Mutations in a minibinder against a Desulfovibrionaceae response regulator

An arginine stood out on the target site, its long, positively charged side chain set on a helical surface rich in alanine. The target was a Desulfovibrionaceae response regulator containing a CheY-like receiver domain and an AraC-type DNA-binding domain, and the sequence used may cover only part of that protein.

Target sequence: MNRPSVPADGAAPITSATPAAPAEGTMAPAAPPSSRRRRLLLAEDSESNRALVSLFLKNEPYDIAMAGTGREAVALFAAGPFDLVLMDMEMPEMDGCAATEAIRRLEAATGAAPTPVLMLSAHTFREYEERGRRAGCDGFLAKPINKATLVRILADLLAARPPAGPGRG

Starting minibinder, 70 residues: MSIEMKLVLEVGELLDAGLTEREIRRLERKLQRLLRKGIPPHVAVSEVARIVVRIAKRKKAERNGIHLNN

A model of the two together, with the target as the first chain:
């Protein structure tokens, strides 16, 4: 049983061509465009889920800053350049959509280029994906998080982008 | 007050940093120096916001130590 093409339902990615034809023959972690480790921001209120993501990515060339709330995520985002944000949609008080909107406002107000935001969601609902897209996210990753899928989508999203710069630290 | 400084103060509020008047003046001086040097606004805001994060972390640690000493 081959399960090939159910893909991208969370995706409706704006760049619908992106997932289709990457170089399947060279999926080795080709050196990122820079030798520097990419900085990721993970916003997730569950400590066990933060630990799981850290475990899944421990052998990948990433530095991961953790935020336990949407408010903290926005504050940390403002403080450091990040190459990508992993944003849990469901957090108490400031949910992932509100946090993503705040990030987009910060970028617009300061003239910064948009940082990729990947929503983490149970995304069984079209409504959730539409809310995330309206808030400004660039894609979705289904929970429960699959390690291979996470590693692949991060590599794909980051491969075409220059690093955000040294995270100062 | 500039938009950049408003963003720096917003970071403080998001973290409940409790910035004092002296801290705010120091942050503003640093921000203005960076902007006068031609540092792009998003980089300048980021650098100053890092200071706010450090202040917030230090004050949180002081609160936790105070609670433990009671």
């Amino acid at each position: 049983m081959n399960r090939p093409s159910v893909p991208a339902d969370g995706a409706a990615p704006i760049t619908s061509a992106t997932p289709a034809a990457p170089a399947e023959g060279t999926m080795a972690p080709a050196a990122p465009p820079s030798s520097r480790r990419r900085r990721l921001l993970l916003a997730e209120d569950s400590e066990s889920n933060r630990a799981l993501v850290s475990l899944f990515l421990k052998n990948e060339p990433y530095d991961i800053a953790m935020a336990g709330t949407g408010r903290e995520a926005v504050a940390l985002f403002a403080a450091g350049p990040f190459d990508l944000v992993l944003m849990d949609m469901e957090m108490p008080e400031m949910d992932g959509c509100a946090a993503t909107e705040a990030i987009r406002r910060l970028e617009a107000a300061t003239g910064a280029a948009p940082t990729p935001v990947l929503m983490l969601s149970a995304h069984t609902f079209r409504e959730y994906e539409e809310r995330g897209r309206r808030a400004g996210c660039d894609g979705f990753l289904a929970k429960p998080i699959n390690k291979a899928t996470l590693v692949r989508i991060l590599a794909d999203l980051l491969a075409a982008r220059p690093p955000a710069g040294p995270g100062r630290g | 007050m500039s938009i950049e400084m408003k963003l720096v103060l917003e970071v403080g509020e998001l973290l409940d940093a409790g910035l004092t008047e002296r801290e705010i003046r120091r942050l503003e001086r640093k921000l203005q120096r960076l902007l006068r040097k031609g540092i792009p606004p998003h980089v300048a805001v980021s650098e100053v916001a890092r200071i706010v994060v450090r202040i917030a972390k230090r004050k949180k640690a002081e609160r936790n130590g105070i609670h433990l000493n009671n």

All structures and binding outcomes were computed, and none was checked by experiment.

In the starting model, the binder's first helix lay against target Arg71, Val74, Ala75 and Leu106, while its third helix met target Leu76, Ala78, Ala79, Thr110, Ala112 and Arg168. Each candidate was made from, and compared with, the working design, meaning the best design up to that point. Mutated residues always belong to the binder.

1. When Val11 to Leu and Leu15 to Val were introduced, predicted affinity fell sharply. Both original residues had rested on target Ala75, and the candidate could not be placed on the target with confidence. An alanine offers little to pack against, so lengthening one side chain and shortening the other may have spoiled a close fit. The starting sequence remained the working design.

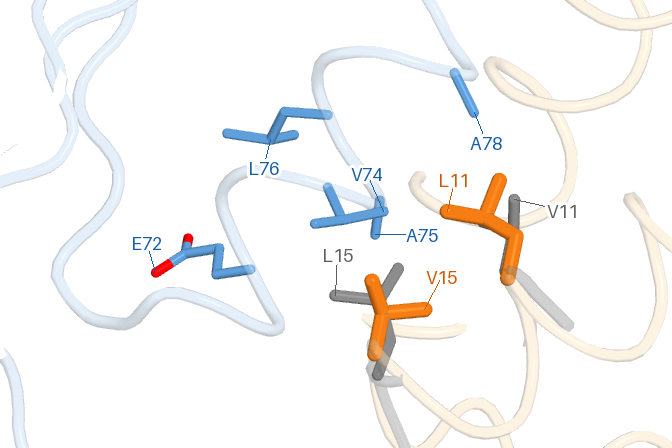
Val11 to Leu and Leu15 to Val, overlaid on the earlier pose near target Glu72, Ala75 and Leu76, with old side chains gray, new ones orange and target residues blue. Each close-up shows one of several predicted models, with close polar atoms joined by dashes; the text goes by what most predictions agree on, which may be fewer bonds.

2. Given Glu13 to Gln and Leu14 to Glu, modelled binding dropped steeply, and neither was kept. Both positions had hydrogen-bonded to target Arg71 through their backbone, and the Leu14 side chain had lain against Arg71, Val74 and Ala75. No reliable complex emerged. Although glutamate can pair with arginine, here it would have put a charge on a largely nonpolar patch.

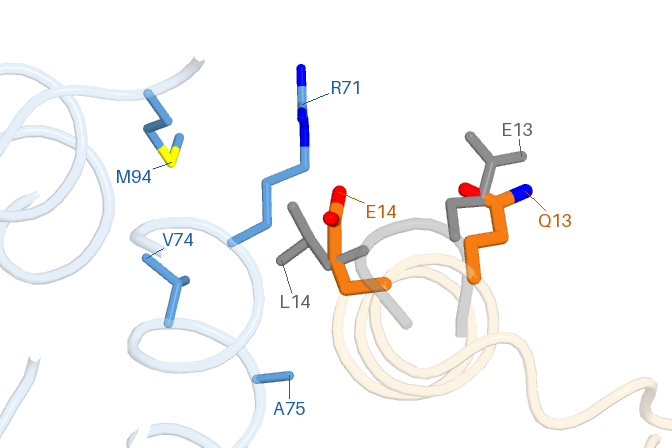
Glu13 to Gln and Leu14 to Glu beside target Arg71, Val74 and Ala75.

3. The pairing of Leu15 to Tyr with Arg50 to Asp was computed to be strongly unfavorable and was discarded. Leu15 had covered target Ala75, while Arg50 had hydrogen-bonded to the backbone of target Ala79 and leaned on Ala79 and Arg168. The new binding mode was uncertain. Aspartate lacks arginine's reach and hydrogen-bond donors, and tyrosine may have fitted poorly over the alanine.

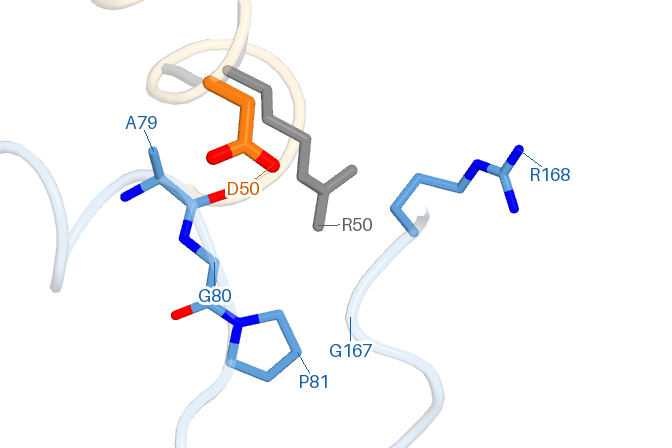
Arg50 to Asp, overlaid on the earlier pose near target Ala79, Gly80 and Arg168.

4. Against the working design, Leu14 to Thr with Arg50 to Met was predicted to bind far worse. Threonine offered less nonpolar surface to target Val74 and Ala75, and methionine, though long, could not donate arginine's hydrogen bond to the Ala79 backbone. Either change might explain the lack of a dependable pose, and both were dropped.

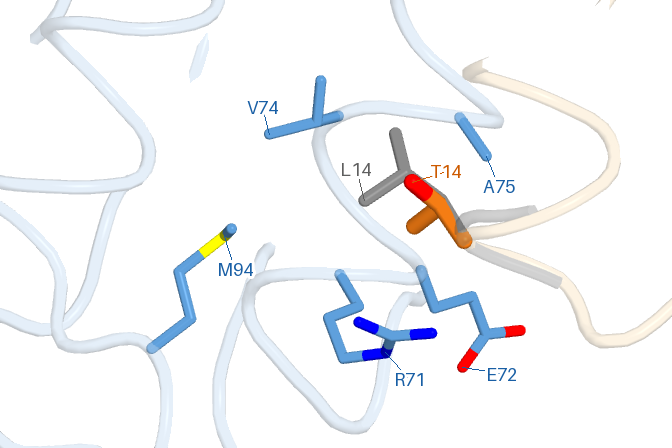
Leu14 to Thr, overlaid on the earlier pose near target Arg71, Val74 and Ala75.

5. Applied together, Ile3 to Tyr and Pro41 to Tyr were predicted to be highly detrimental, so the working design stood. Ile3 had only grazed target Ala109, and Pro41 had sat against Thr110. The candidate found no convincing position. Aromatic rings may have been too bulky for this edge of the site, or the third helix may have missed the rigidity of proline.

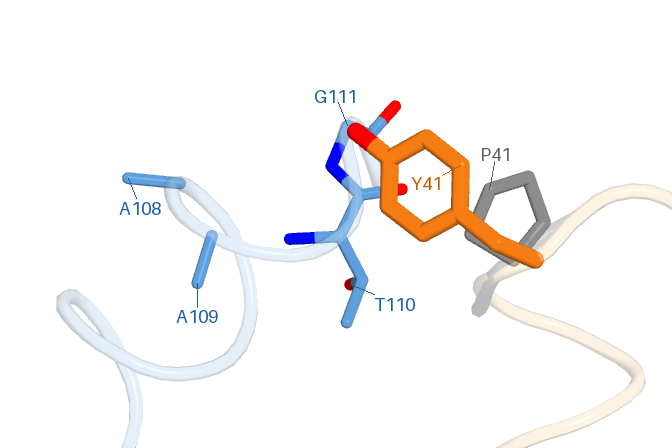
Pro41 to Tyr, overlaid on the earlier pose near target Ala109, Thr110 and Gly111.

6. The computed verdict on Leu15 to Asn and Val45 to Ala was greatly reduced binding. Leu15 had contacted target Ala75, whereas Val45 had merely brushed Ala78 and Thr110. Both mutations removed nonpolar surface, which plausibly explained why the modelled complex became unreliable. Neither was retained.

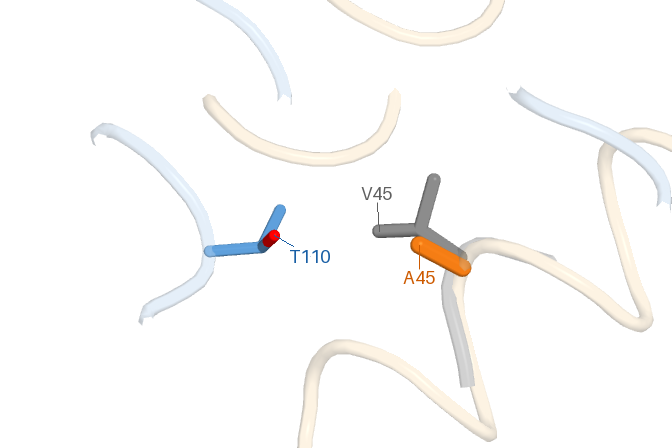
Val45 to Ala, overlaid on the earlier pose beside target Thr110.

7. With Leu7 to Asn and Leu14 to Met in the binder, expected affinity fell a long way, and the pair was set aside. Leu7 had made a hydrophobic contact with target Leu106, for which a polar amide was a poor match. Methionine kept position 14 nonpolar but lacked leucine's branched shape. Without a credible pose, the two effects could not be separated.

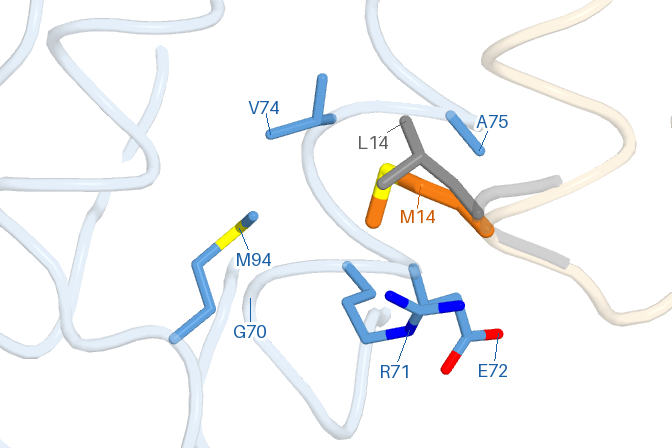
Leu14 to Met, overlaid on the earlier pose near target Arg71, Val74 and Ala75.

8. Following Leu15 to Lys and Asp16 to Lys, predicted binding dropped severely. Asp16, in the loop after the first helix, had formed a salt bridge with target Arg71, and Leu15 had lain on Ala75. The candidate had no well-defined placement and was rejected. Trading the acidic partner for two positive side chains probably turned attraction to Arg71 into repulsion.

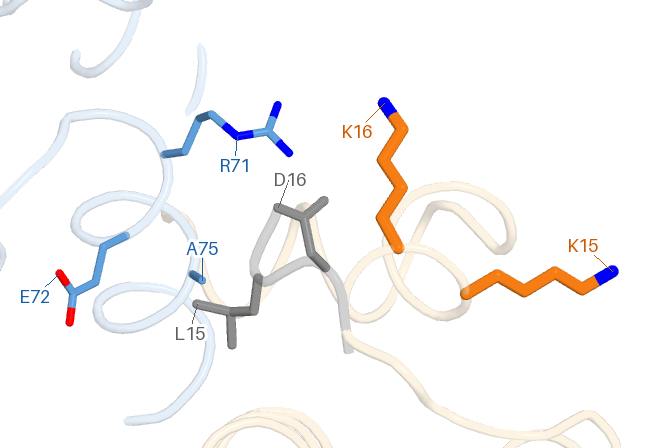
Leu15 to Lys and Asp16 to Lys, overlaid on the earlier pose near target Arg71, Glu72 and Ala75.

9. The pairing of Glu10 to Tyr with His42 to Asn was computed to be strongly favorable, and it became the working design. Glu10 had made no stable contact, whereas Tyr10 lightly touched target Val74, Ala102 and Leu106. Asn42 rested on target Ala112, as histidine had. An aromatic ring plausibly suited those nonpolar residues better than a carboxylate, but such light contact did not fully explain so large a gain, and neither mutation was tested alone.

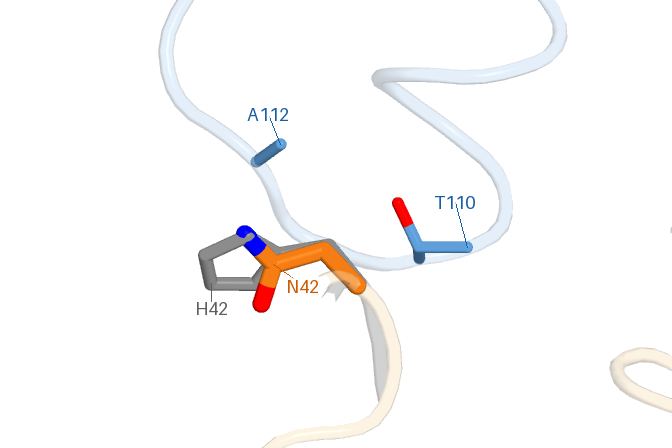
His42 to Asn beside target Thr110 and Ala112.

10. Relative to the new working design, Leu7 to Phe with Leu14 to Ile was predicted to bind much worse and was not adopted. The leucines had met target Leu106 and the patch of Arg71, Val74 and Ala75, respectively. Both replacements were hydrophobic, yet no trustworthy complex resulted. Shape therefore seemed to matter, since phenylalanine is bulkier and isoleucine branches closer to the backbone.

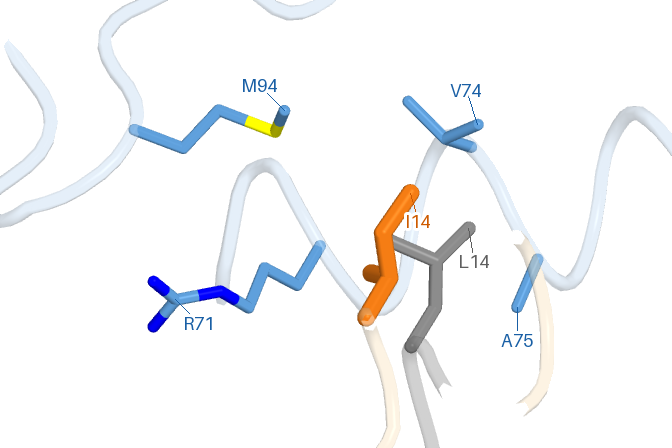
Leu14 to Ile beside target Arg71, Val74 and Ala75.

11. Tyr10 to Gln and Ser46 to Met were together predicted to be very damaging to binding. In the working design, Ser46 hydrogen-bonded to the backbone of target Ala79 and Gly80, an interaction that methionine's side chain could not reproduce. Glutamine also removed the ring near target Leu106. The pose was left in doubt, and Tyr10 and Ser46 stayed.

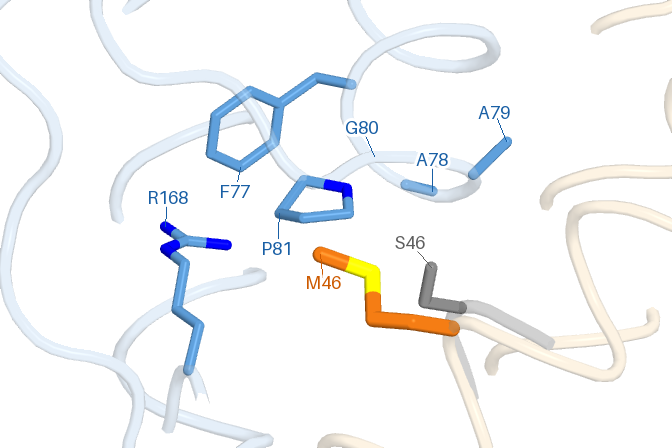
Ser46 to Met beside target Ala79, Gly80 and Pro81.

12. For Leu14 to Tyr and Ser46 to Tyr, the modelled verdict was a large loss of binding, and neither was carried forward. Leu14 had fitted against target Arg71, Val74 and Ala75, and Ser46 had sat close to the Ala79 and Gly80 backbone. No confident arrangement was found. Tyrosine kept a hydroxyl at position 46 but held it much farther out, and either ring may have crowded the interface.

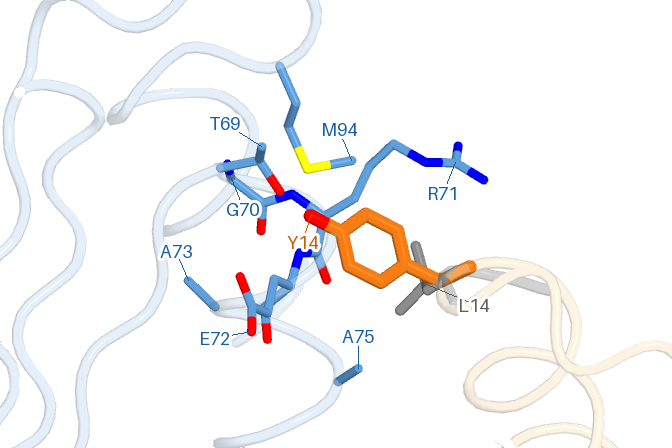
Leu14 to Tyr, overlaid on the earlier pose near target Gly70, Arg71 and Ala75.

13. When Leu7 to Met and Leu14 to Glu were introduced, computed affinity fell heavily, leaving the working design unchanged. Methionine could in principle still have met target Leu106, but the candidate did not dock convincingly. Glutamate at position 14 had now fared badly with two different partner mutations, suggesting that lost packing on target Val74 and Ala75 outweighed any attraction to Arg71.

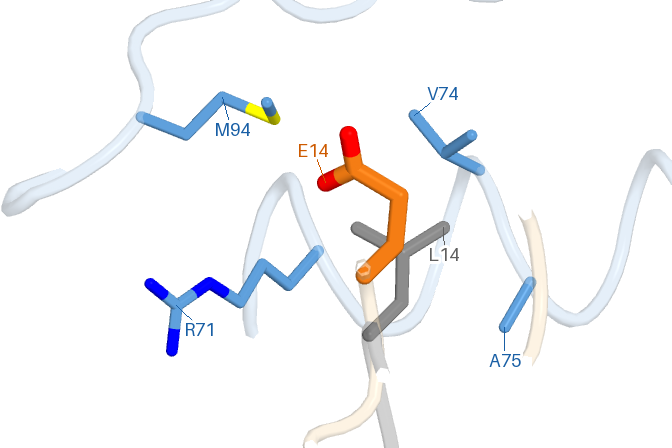
Leu14 to Glu beside target Arg71, Val74 and Ala75.

14. Given Met1 to Pro and Leu7 to Val, predicted binding rose, and both entered the working design. Position 1 made no lasting target contact before or after. Val7 kept the contact with target Leu106, while binder Tyr10 now packed properly against Leu106 and binder Val45 against Thr110. The shorter side chain may have let these residues settle closer, although a contribution from the proline could not be excluded.

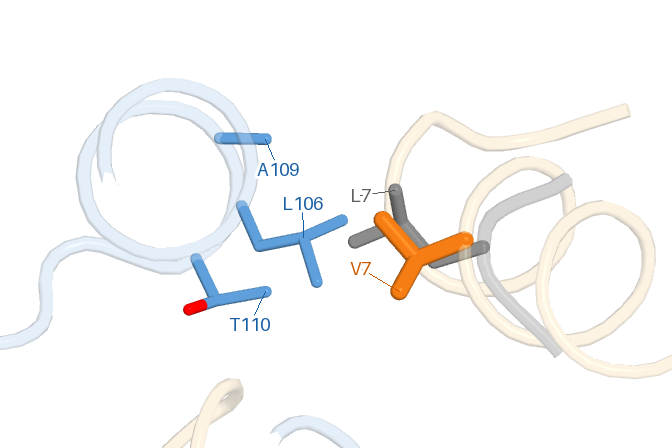
Leu7 to Val beside target Leu106, Ala109 and Thr110.

15. The pairing of Asp16 to Ser with Pro41 to Glu was computed to be highly unfavorable and was discarded. Serine could not maintain the salt bridge to target Arg71, and Pro41 by then only skimmed Thr110. The candidate's placement was unreliable. The lost charge pair was the more evident explanation, but proline may also have helped shape the third helix.

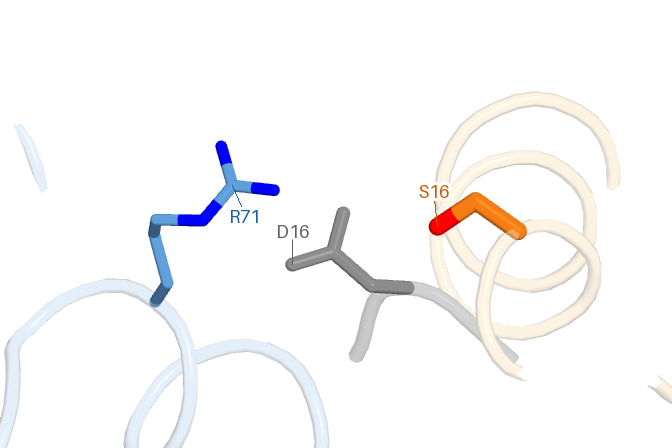
Asp16 to Ser, overlaid on the earlier pose beside target Arg71.

16. Compared with the working design, Leu14 to Pro with Arg50 to Asp was predicted to bind far more weakly. Proline tends to distort a helix, and here it replaced a residue whose backbone bonded to target Arg71. Aspartate could not donate the hydrogen bonds that Arg50 had made to the target's Ala79 and Gly80 backbone. No secure pose remained, and both mutations were dropped.

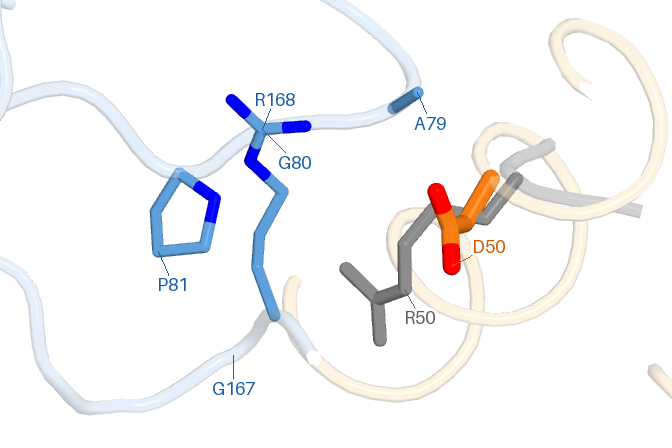
Arg50 to Asp, overlaid on the earlier pose near target Ala79, Gly80 and Arg168.

17. Applied to this binder, Ile3 to Lys and Pro41 to Gln were predicted to be severely detrimental and were not kept. Ile3 had come to rest on target Ala109, a nonpolar contact that lysine probably suited less well. The complex could not be modelled with confidence. All three replacements of Pro41 had accompanied large losses, which its modest contact with Thr110 did not readily explain.

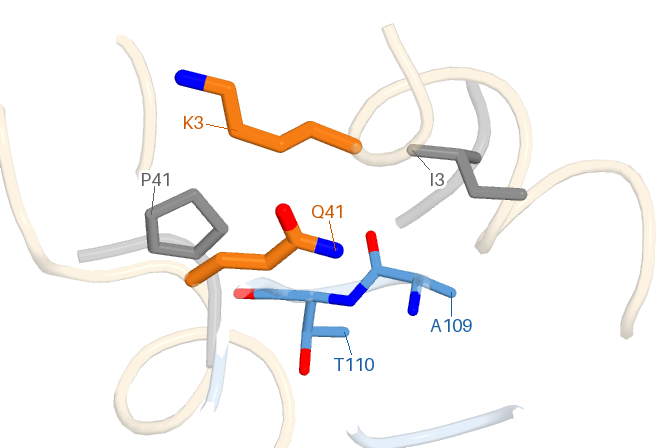
Ile3 to Lys and Pro41 to Gln, overlaid on the earlier pose beside target Ala109 and Thr110.

18. The computed verdict on Leu15 to Val and Ser46 to Met was much weaker binding, and the working design was retained. Leu15 had reached both target Glu72 and Ala75, and Ser46 had bonded to the backbone of Ala79 and Gly80. The candidate's orientation was unresolved. Each mutation had featured in an earlier loss, consistent with a need for leucine's reach at position 15 and a small donor at 46.

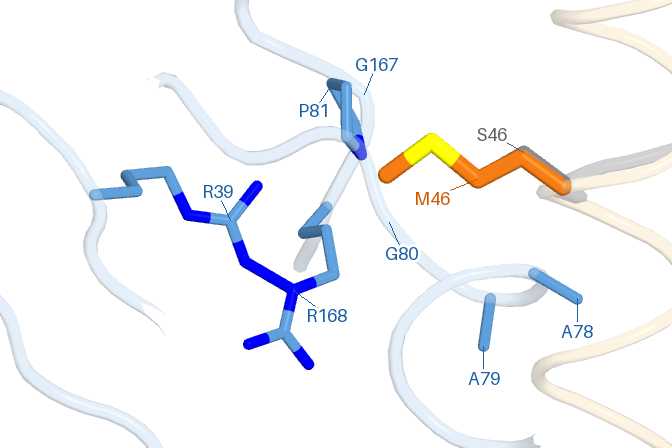
Ser46 to Met, overlaid on the earlier pose near target Ala79, Gly80 and Pro81.

The best design overall was candidate 14, which carried Met1 to Pro, Leu7 to Val, Glu10 to Tyr and His42 to Asn. It was predicted to bind far better than the starting sequence, and its interface was modelled with confidence.

Final sequence: PSIEMKVVLYVGELLDAGLTEREIRRLERKLQRLLRKGIPPNVAVSEVARIVVRIAKRKKAERNGIHLNN

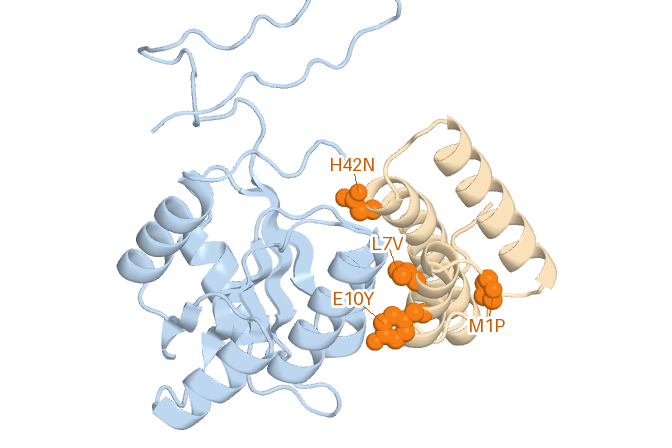
The whole final complex, with the target pale blue, the binder pale orange and side chains that differ from the start shown as orange spheres.

Because mutations always came in pairs, the preferences at single positions remained inferences. On the binder's first helix, the predictions favored closely fitted nonpolar side chains: Ile3 on target Ala109, Val7 and Tyr10 on Leu106, Val11 and Leu15 on Ala75, and Leu14 across Arg71, Val74 and Ala75. Target Arg71 was best served by an acidic residue at binder position 16 and an undisturbed backbone at 13 and 14.

On the third helix, the predictions favored hydrogen-bond donors for the target's Ala79 and Gly80 backbone, a small one at Ser46 and a long one at Arg50. Compact side chains completed that face, with Asn42 on target Thr110 and Ala112, Val45 on Thr110, Ala49 on Ala78 and Ala79, and Val53 on Leu76, although positions 49 and 53 were never varied. The predictions argued against replacing Leu14 or Leu15, even with other hydrophobic residues, and against removing the negative charge at 16, adding bulk at 46, or giving up Pro41 or Arg50.